# Variants of a minibinder against HigA, the killer suppression protein from Alphaproteobacteria

Target, HigA (possibly one domain of it): MELSFANAAIEKLCSNEREMKRRYGNDGARKLKTRLSELDAADRVGDLAAGNPHQLTGDLAGQYSLRLNGGNRLILAPVPPVPRAEDGSIAWAMVEHVMIMEIGDYHD
Starting design, a 70-residue minibinder: QELTAEELIEAMYEFMKGEMGEELGEEYIRAVFAEVYEPIIESDDRDEQYRILFDVYREARRELRALRAQ

Predicted starting complex, target first:
Amino acid sequence: MELSFANAAIEKLCSNEREMKRRYGNDGARKLKTRLSELDAADRVGDLAAGNPHQLTGDLAGQYSLRLNGGNRLILAPVPPVPRAEDGSIAWAMVEHVMIMEIGDYHD
Amino acid sequence: QELTAEELIEAMYEFMKGEMGEELGEEYIRAVFAEVYEPIIESDDRDEQYRILFDVYREARRELRALRAQ
């Protein structure tokens, strides 16, 4: 699917393996590269399987999570136009373009 | 399926209104978009347009979190 980056720092991190390793270690860098590859290869968010993919609630409602190493998460938002379910919620399974909003320690 | 800059602004506005409009108020969301409309329309770089729009999104979520903490 199409990936966009919320800022230059996130984009640099996602394209620079040495920076990934510095921040998350060898295992964390491997996990992040794998998640990015799976995102790139999938047609839709609904096609994701690894990393306990799920929508977030509370203060992060409208965003989506993929597990990395330890407590680290990859946090996504849908890039408009946003597909909606009949009840008005985000139809995440049909989302084809995501914004990478945050990479790091997150508890949900 | 390429949106024009105007279509992208409208799509982002409707998304934010749907997610946060009841709590933040529609007037707040309109005001924030009024400030960024011209920079987005004048940009020819889609990545810059996304950055401006998602900066607005993050700021709005920060405001929402502050309201909920009251």

Nobody has made or tested any binder described here; the structures are computed, and every effect on binding is a prediction.

## 1. Y to W at position 57

The parent, for now the starting design, has Y57 on its third helix, where the ring packs against M101 on a strand of the target. True or false: changing Y to W here would cost the binder some of its predicted binding to the target.

True; some predicted binding is lost. W57 makes only glancing contact with the target's A61, G62, Q63 and M101, although the binder's F54 now reaches A77. Tryptophan is probably too bulky to settle against M101 as tyrosine does. The starting design remains the parent.

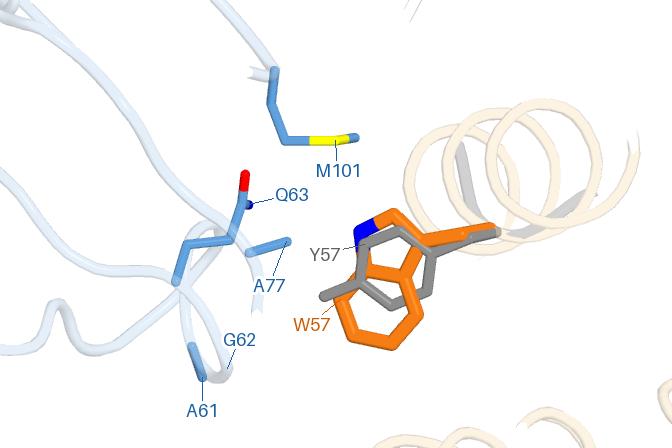
Close-up of Y57W, with the old side chain in gray, the new one in orange and the target's A61, G62, Q63, A77 and M101 in blue. Each close-up shows one of several predicted models, with close polar atoms joined by dashes; a bond that most other predictions lack is treated as absent in the text.

## 2. A to M at 11, Y to W at 50, Y to A at 57

In the parent, A11 on helix 1 lightly meets the target's P80 and P81. On helix 3, Y50 packs against V79, H97 and M99, and Y57 against M101. What is the expected binding outcome of making all three changes?

Probably much diminished binding. The model no longer settles on one placement of the binder, so there are no new contacts to read. The variant adds bulk at two contact positions and removes a ring at a third, but nothing here says which change matters most. The parent stays.

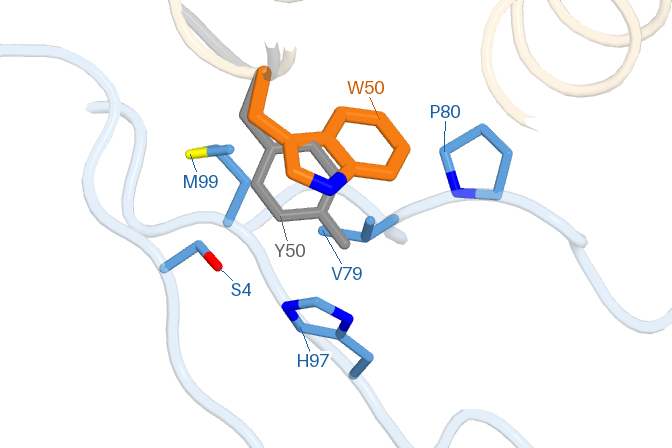
Close-up of Y50W, laid onto the earlier design's pose, with the target's S4, V79, P80, H97 and M99.

## 3. E to P at 38, P to R at 39, I to L at 52

E38 and P39 sit on the binder's helix 2 and I52 on helix 3. None of them has a lasting contact with the target in the parent. Summarise the predicted binding consequence of this triple variant.

Enhanced binding, by prediction, and the variant becomes the new parent. The new residues don't touch the target either, yet contacts shift elsewhere. A11 now packs on P81, the backbone of F15 hydrogen-bonds to R84, and the side chain of R51 hydrogen-bonds to the backbone of F5, while Y50 lets go of M99. The changes may act through the binder's own shape, but they can't be told apart.

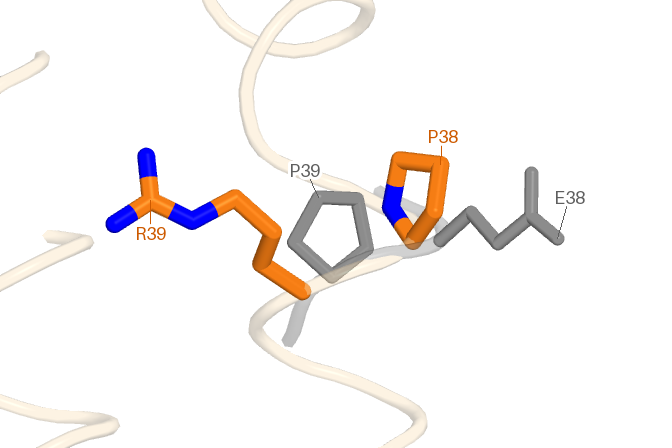
Close-up of E38P and P39R, with no target residue close enough to be drawn.

## 4. R to Y at position 51

In the new parent, R51 on helix 3 is busy. It forms a salt bridge with the target's E11, hydrogen-bonds to the backbone of F5 and packs on A6 and N7. I would like to ask, if you don't mind, whether changing R to Y is bad news for the predicted binding.

Yes, it's bad news, according to the model. Y51 still packs on A6 and N7, adds A8 and hydrogen-bonds to E11, but the salt bridge and the bond to F5 are gone. The likely reason is charge: neutral tyrosine cannot balance the acidic E11, and the binder's own acidic D47 now lies close to it. The parent stays.

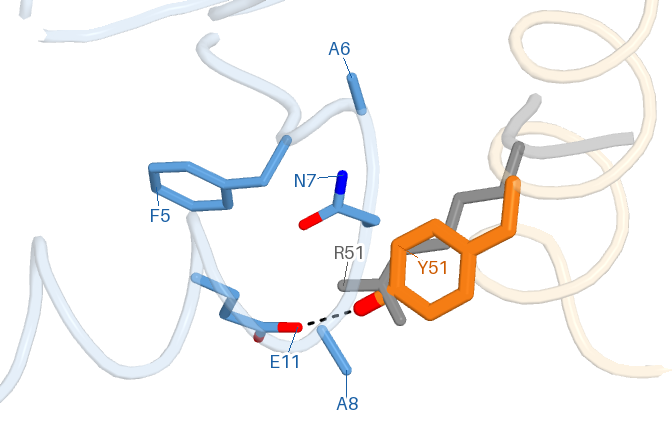
Close-up of R51Y, with the target's F5, A6, N7, A8 and E11.

## 5. M to F at position 12

M12, on helix 1, packs against P80 in a target loop. True or false: changing M to F would cost the binder some of its predicted binding.

True; predicted binding is lost. F12 keeps P80 and even gains V79, but the backbone of F15 loses its hydrogen bond to R84, and R51 loses both its bond to F5 and its packing on A6. Perhaps the bulkier, stiffer ring disturbs its surroundings more than the extra contact repays. The parent stays.

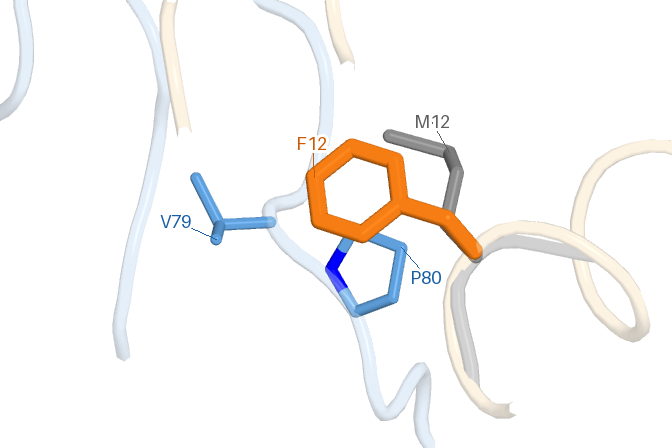
Close-up of M12F, with the target's V79 and P80.

## 6. E to W at position 19

On helix 1, E19 forms a salt bridge with the target's R84 and also packs on I90. What is the expected binding outcome of changing E to W?

Probably greatly diminished binding. The model finds no placement it trusts, so W19 has no contacts to report. Tryptophan carries no negative charge to pair with R84, which is a plausible reason for the large loss. The parent stays.

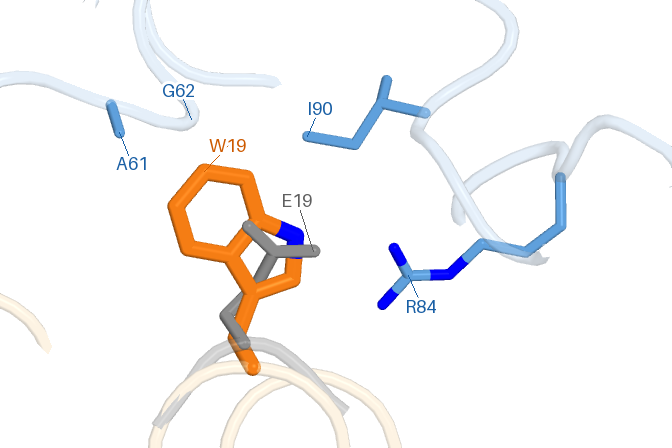
Close-up of E19W, laid onto the earlier design's pose, with the target's A61, G62, R84 and I90.

## 7. E to Y at 19, Y to S at 50, Y to V at 57

This variant changes three contact residues at once: E19, paired with R84 and resting on I90; Y50, packed on V79 and H97; and Y57, packed on M101. Summarise its predicted binding consequence.

Sharply reduced binding, by prediction. Again the binder's placement is uncertain, and the new contacts are unknown. The variant gives up a charge and two aromatic rings together, so the loss can't be assigned to any one of them. The parent stays.

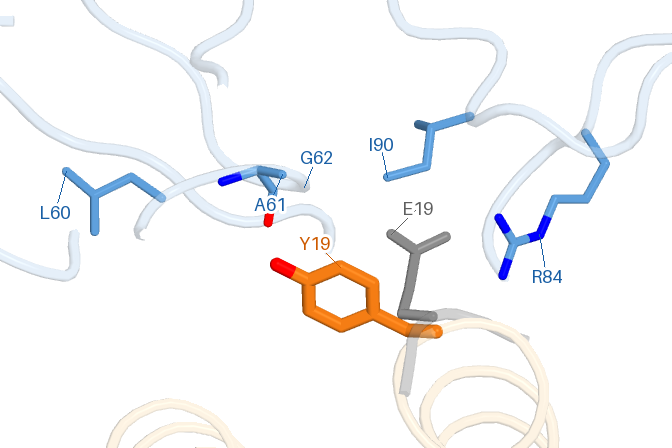
Close-up of E19Y, laid onto the earlier design's pose, with the target's L60, A61, G62, R84 and I90.

## 8. Y to S at position 57

Here Y57, the helix 3 residue that packs on M101, changes alone. I would like to ask, if you don't mind, whether S in its place is bad news for the predicted binding.

Yes, it's very bad news in the model. S57 has no lasting contact with the target. Elsewhere, F15 loses P80 and E19 loses I90, while L8 picks up P80. Serine is small and polar, so it probably can't cover the greasy M101 as the tyrosine ring does. The parent stays.

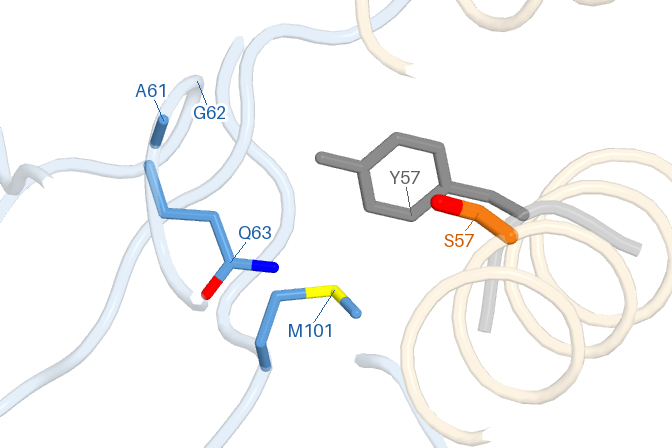
Close-up of Y57S, with the target's A61, G62, Q63 and M101.

## 9. F to M at position 54

F54, in the middle of helix 3, packs on five target residues: A77, V79, P80, M99 and M101. True or false: changing F to M would cost the binder some of its predicted binding.

True; a great deal of predicted binding is lost, and the model is left without a dependable pose. Methionine is hydrophobic too, so greasiness alone doesn't seem to be enough. The broad aromatic ring may be what this patch needs. The parent stays.

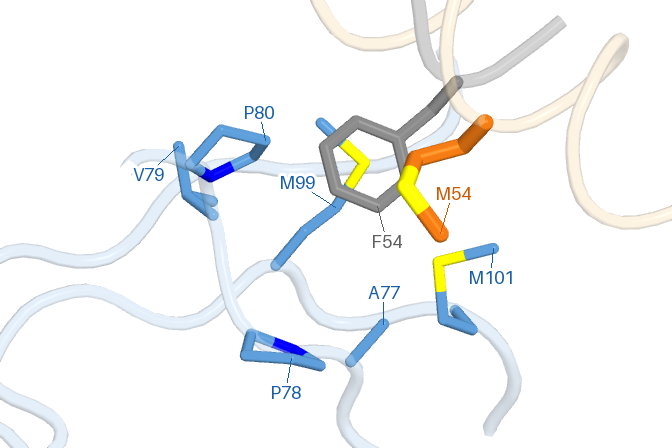
Close-up of F54M, with the target's A77, P78, V79, P80, M99 and M101.

## 10. M to R at 12, E to D at 19, Y to R at 57

M12 packs on P80, E19 pairs with R84 and rests on I90, and Y57 packs on M101. What is the expected binding outcome of changing all three?

Probably far weaker binding. No reliable pose emerges. Two of the changes set a positive charge against nonpolar target residues, while the third keeps its charge on a shorter side chain. The arginines look the likelier trouble, but the variant doesn't separate them from the aspartate. The parent stays.

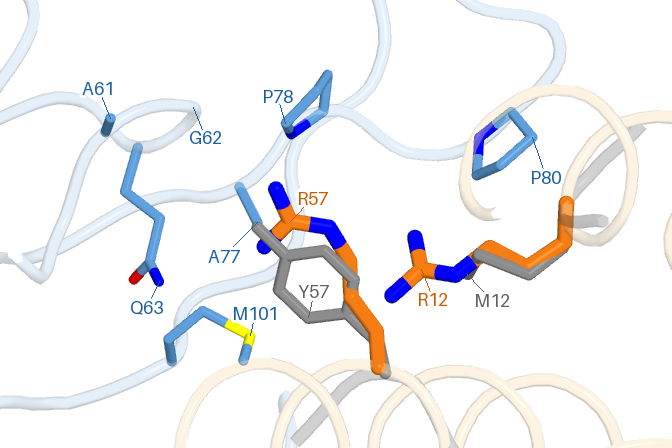
Close-up of Y57R and M12R, laid onto the earlier design's pose, with the target's A61, G62, Q63, A77, P78, P80 and M101.

## 11. A to M at 11, G to L at 18, R to W at 51

On helix 1, A11 packs on P81 and G18 only grazes R84. On helix 3, R51 holds E11 by a salt bridge, bonds to the backbone of F5 and packs on A6 and N7. Summarise the predicted binding consequence of the triple variant.

Much reduced binding, by prediction, despite some added contact. M11 packs on P80 and P81, L18 on R84, and W51 on A6, N7 and A8 while keeping the bond to F5. But the salt bridge to E11 is gone, D47 sits near that acid, L3 leaves P81, and the backbone of F15 releases R84. Lost charge pairing may contribute, though the three changes remain entangled. The parent stays.

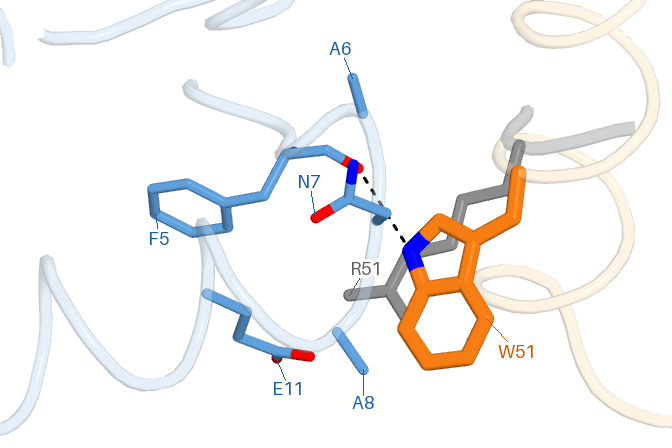
Close-up of R51W, with the target's F5, A6, N7, A8 and E11.

## 12. A to I at position 11

A11 is a small residue on helix 1, packed on the target's P81. I would like to ask, if you don't mind, whether changing A to I is bad news for the predicted binding.

Yes, it's very bad news by the model's reckoning, and no trustworthy pose remains. Isoleucine is as nonpolar as alanine but larger, so the likely problem is a lack of room beside the prolines. The parent stays.

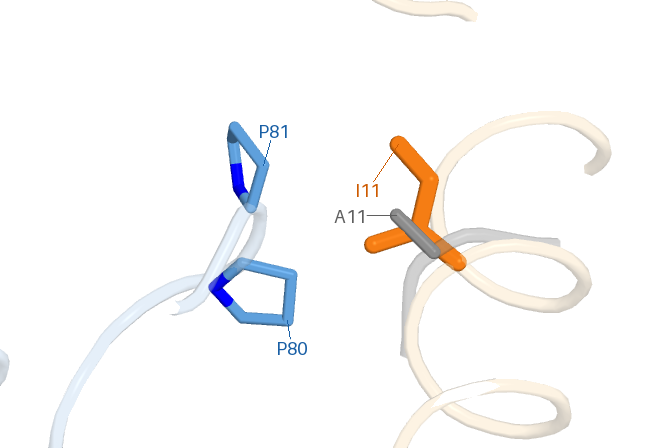
Close-up of A11I, with the target's P80 and P81.

## 13. Y to L at position 50

Y50, on helix 3, packs on V79 and H97, both on or beside the target's strands. True or false: changing Y to L would cost the binder some of its predicted binding.

False; the binder is predicted to gain binding, and this variant becomes the parent. L50 still packs on V79 but gives up H97. A compact, wholly nonpolar side chain may simply suit V79 better, with the histidine contact being dispensable.

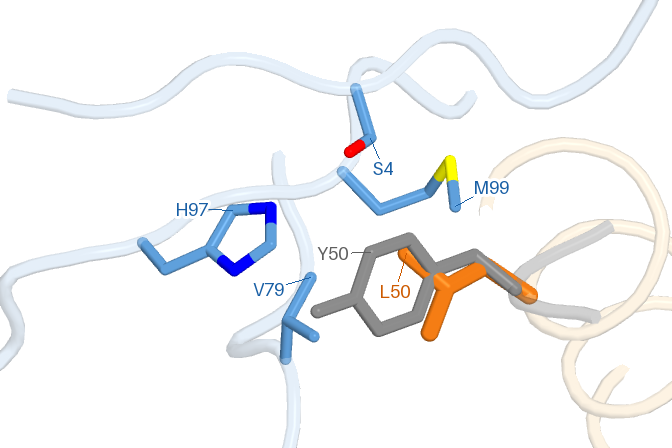
Close-up of Y50L, with the target's S4, V79, H97 and M99.

## 14. I to T at position 9

I9 lies on helix 1 and has no lasting contact with the target. What is the expected binding outcome of changing I to T?

Probably about unchanged binding. T9 doesn't touch the target either, which fits the flat result. The parent stays.

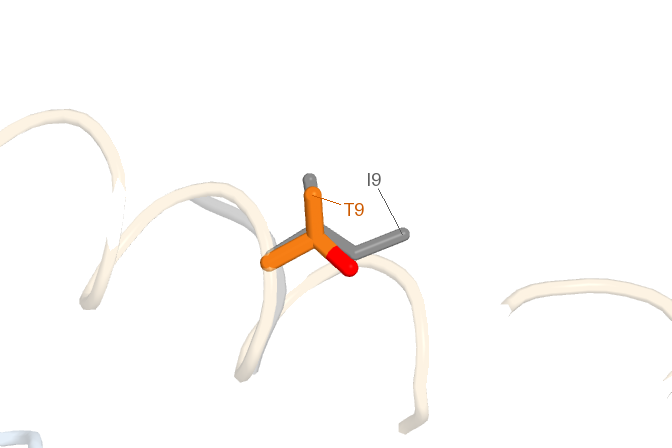
Close-up of I9T, with no target residue close enough to be drawn.

## 15. F to S at 15, R to M at 51, R to H at 58

F15, on helix 1, packs on P78, P80, V82 and I90, and its backbone bonds to R84. On helix 3, R51 pairs with E11, bonds to the backbone of F5 and packs on A6 and N7, while R58 packs on M101. Summarise the predicted binding consequence of changing all three.

Severely reduced binding, by prediction, with no settled pose. The variant removes a large ring from a nonpolar patch and the positive charge facing E11. Either could plausibly hurt, but their shares, and that of H58, are unknown. The parent stays.

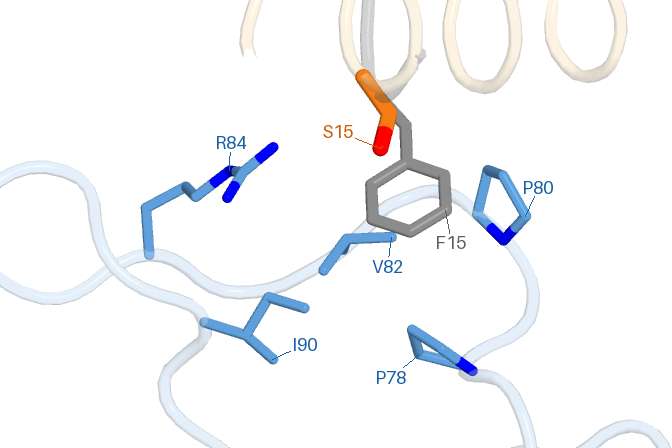
Close-up of F15S, laid onto the earlier design's pose, with the target's P78, P80, V82, R84 and I90.

## 16. D to T at position 47

D47, on helix 3, has no lasting contact with the target in the parent. I would like to ask, if you don't mind, whether changing D to T is bad news for the predicted binding.

No, neither good nor bad, as far as the model can tell. T47 makes no lasting contact itself, though R51 gains a hydrogen bond to the backbone of N7. That extra bond brings no visible benefit. The parent stays.

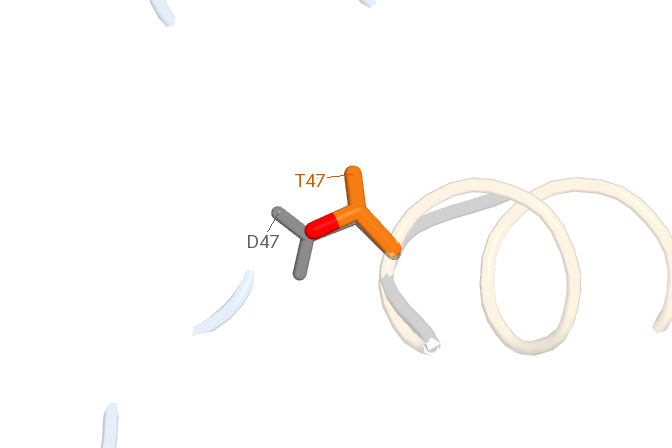
Close-up of D47T, with no target residue close enough to be drawn.

## 17. F to L at position 33

F33 is on helix 2, away from the target. True or false: changing F to L would cost the binder some of its predicted binding.

False; predicted binding improves, and the variant becomes the parent. L33 doesn't reach the target. A11 gains P80 while F15 loses I90, a trade that doesn't clearly explain the gain.

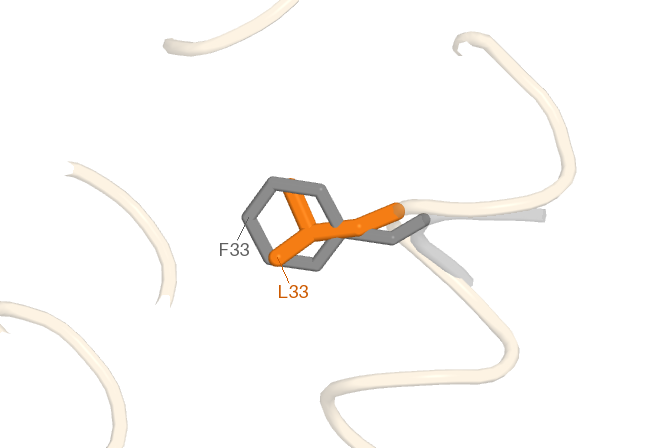
Close-up of F33L, with no target residue close enough to be drawn.

## The best design and what the target wants

The last parent is the best design overall. It carries E38P, P39R, I52L, Y50L and F33L, and its predicted binding is far better than the starting design's.

Final design: QELTAEELIEAMYEFMKGEMGEELGEEYIRAVLAEVYPRIIESDDRDEQLRLLFDVYREARRELRALRAQ

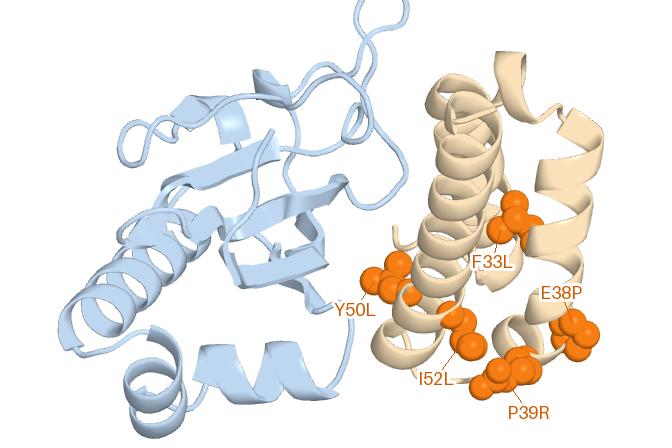
The whole final complex, with the target in pale blue, the binder in pale orange and the side chains that differ from the start as orange spheres.

The predictions favor a nonpolar core matched in size to the target. F54 should stay aromatic across A77, V79, P80, M99 and M101, and Y57 should stay tyrosine against M101, since larger W and smaller S both fall short. Position 50 prefers leucine on V79. On helix 1, position 11 should stay small beside P80 and P81, and M12 suits P80 better than phenylalanine does. F15 covers P78, P80 and V82, though its replacement was only tried alongside others.

Around that core, charges should be matched: a positive R51 for E11 and a negative E19 for R84. R61 and R68, never varied, also hold the loop at D59, R61 by bonding to the backbone and R68 by a salt bridge.

What to avoid is extra bulk at position 11, loss of charge at 19 or 51, and the assumption that more contacts mean tighter binding. Positions away from the target deserve attention too: some changes there are predicted to help and others to do nothing, and the contacts alone don't foretell which.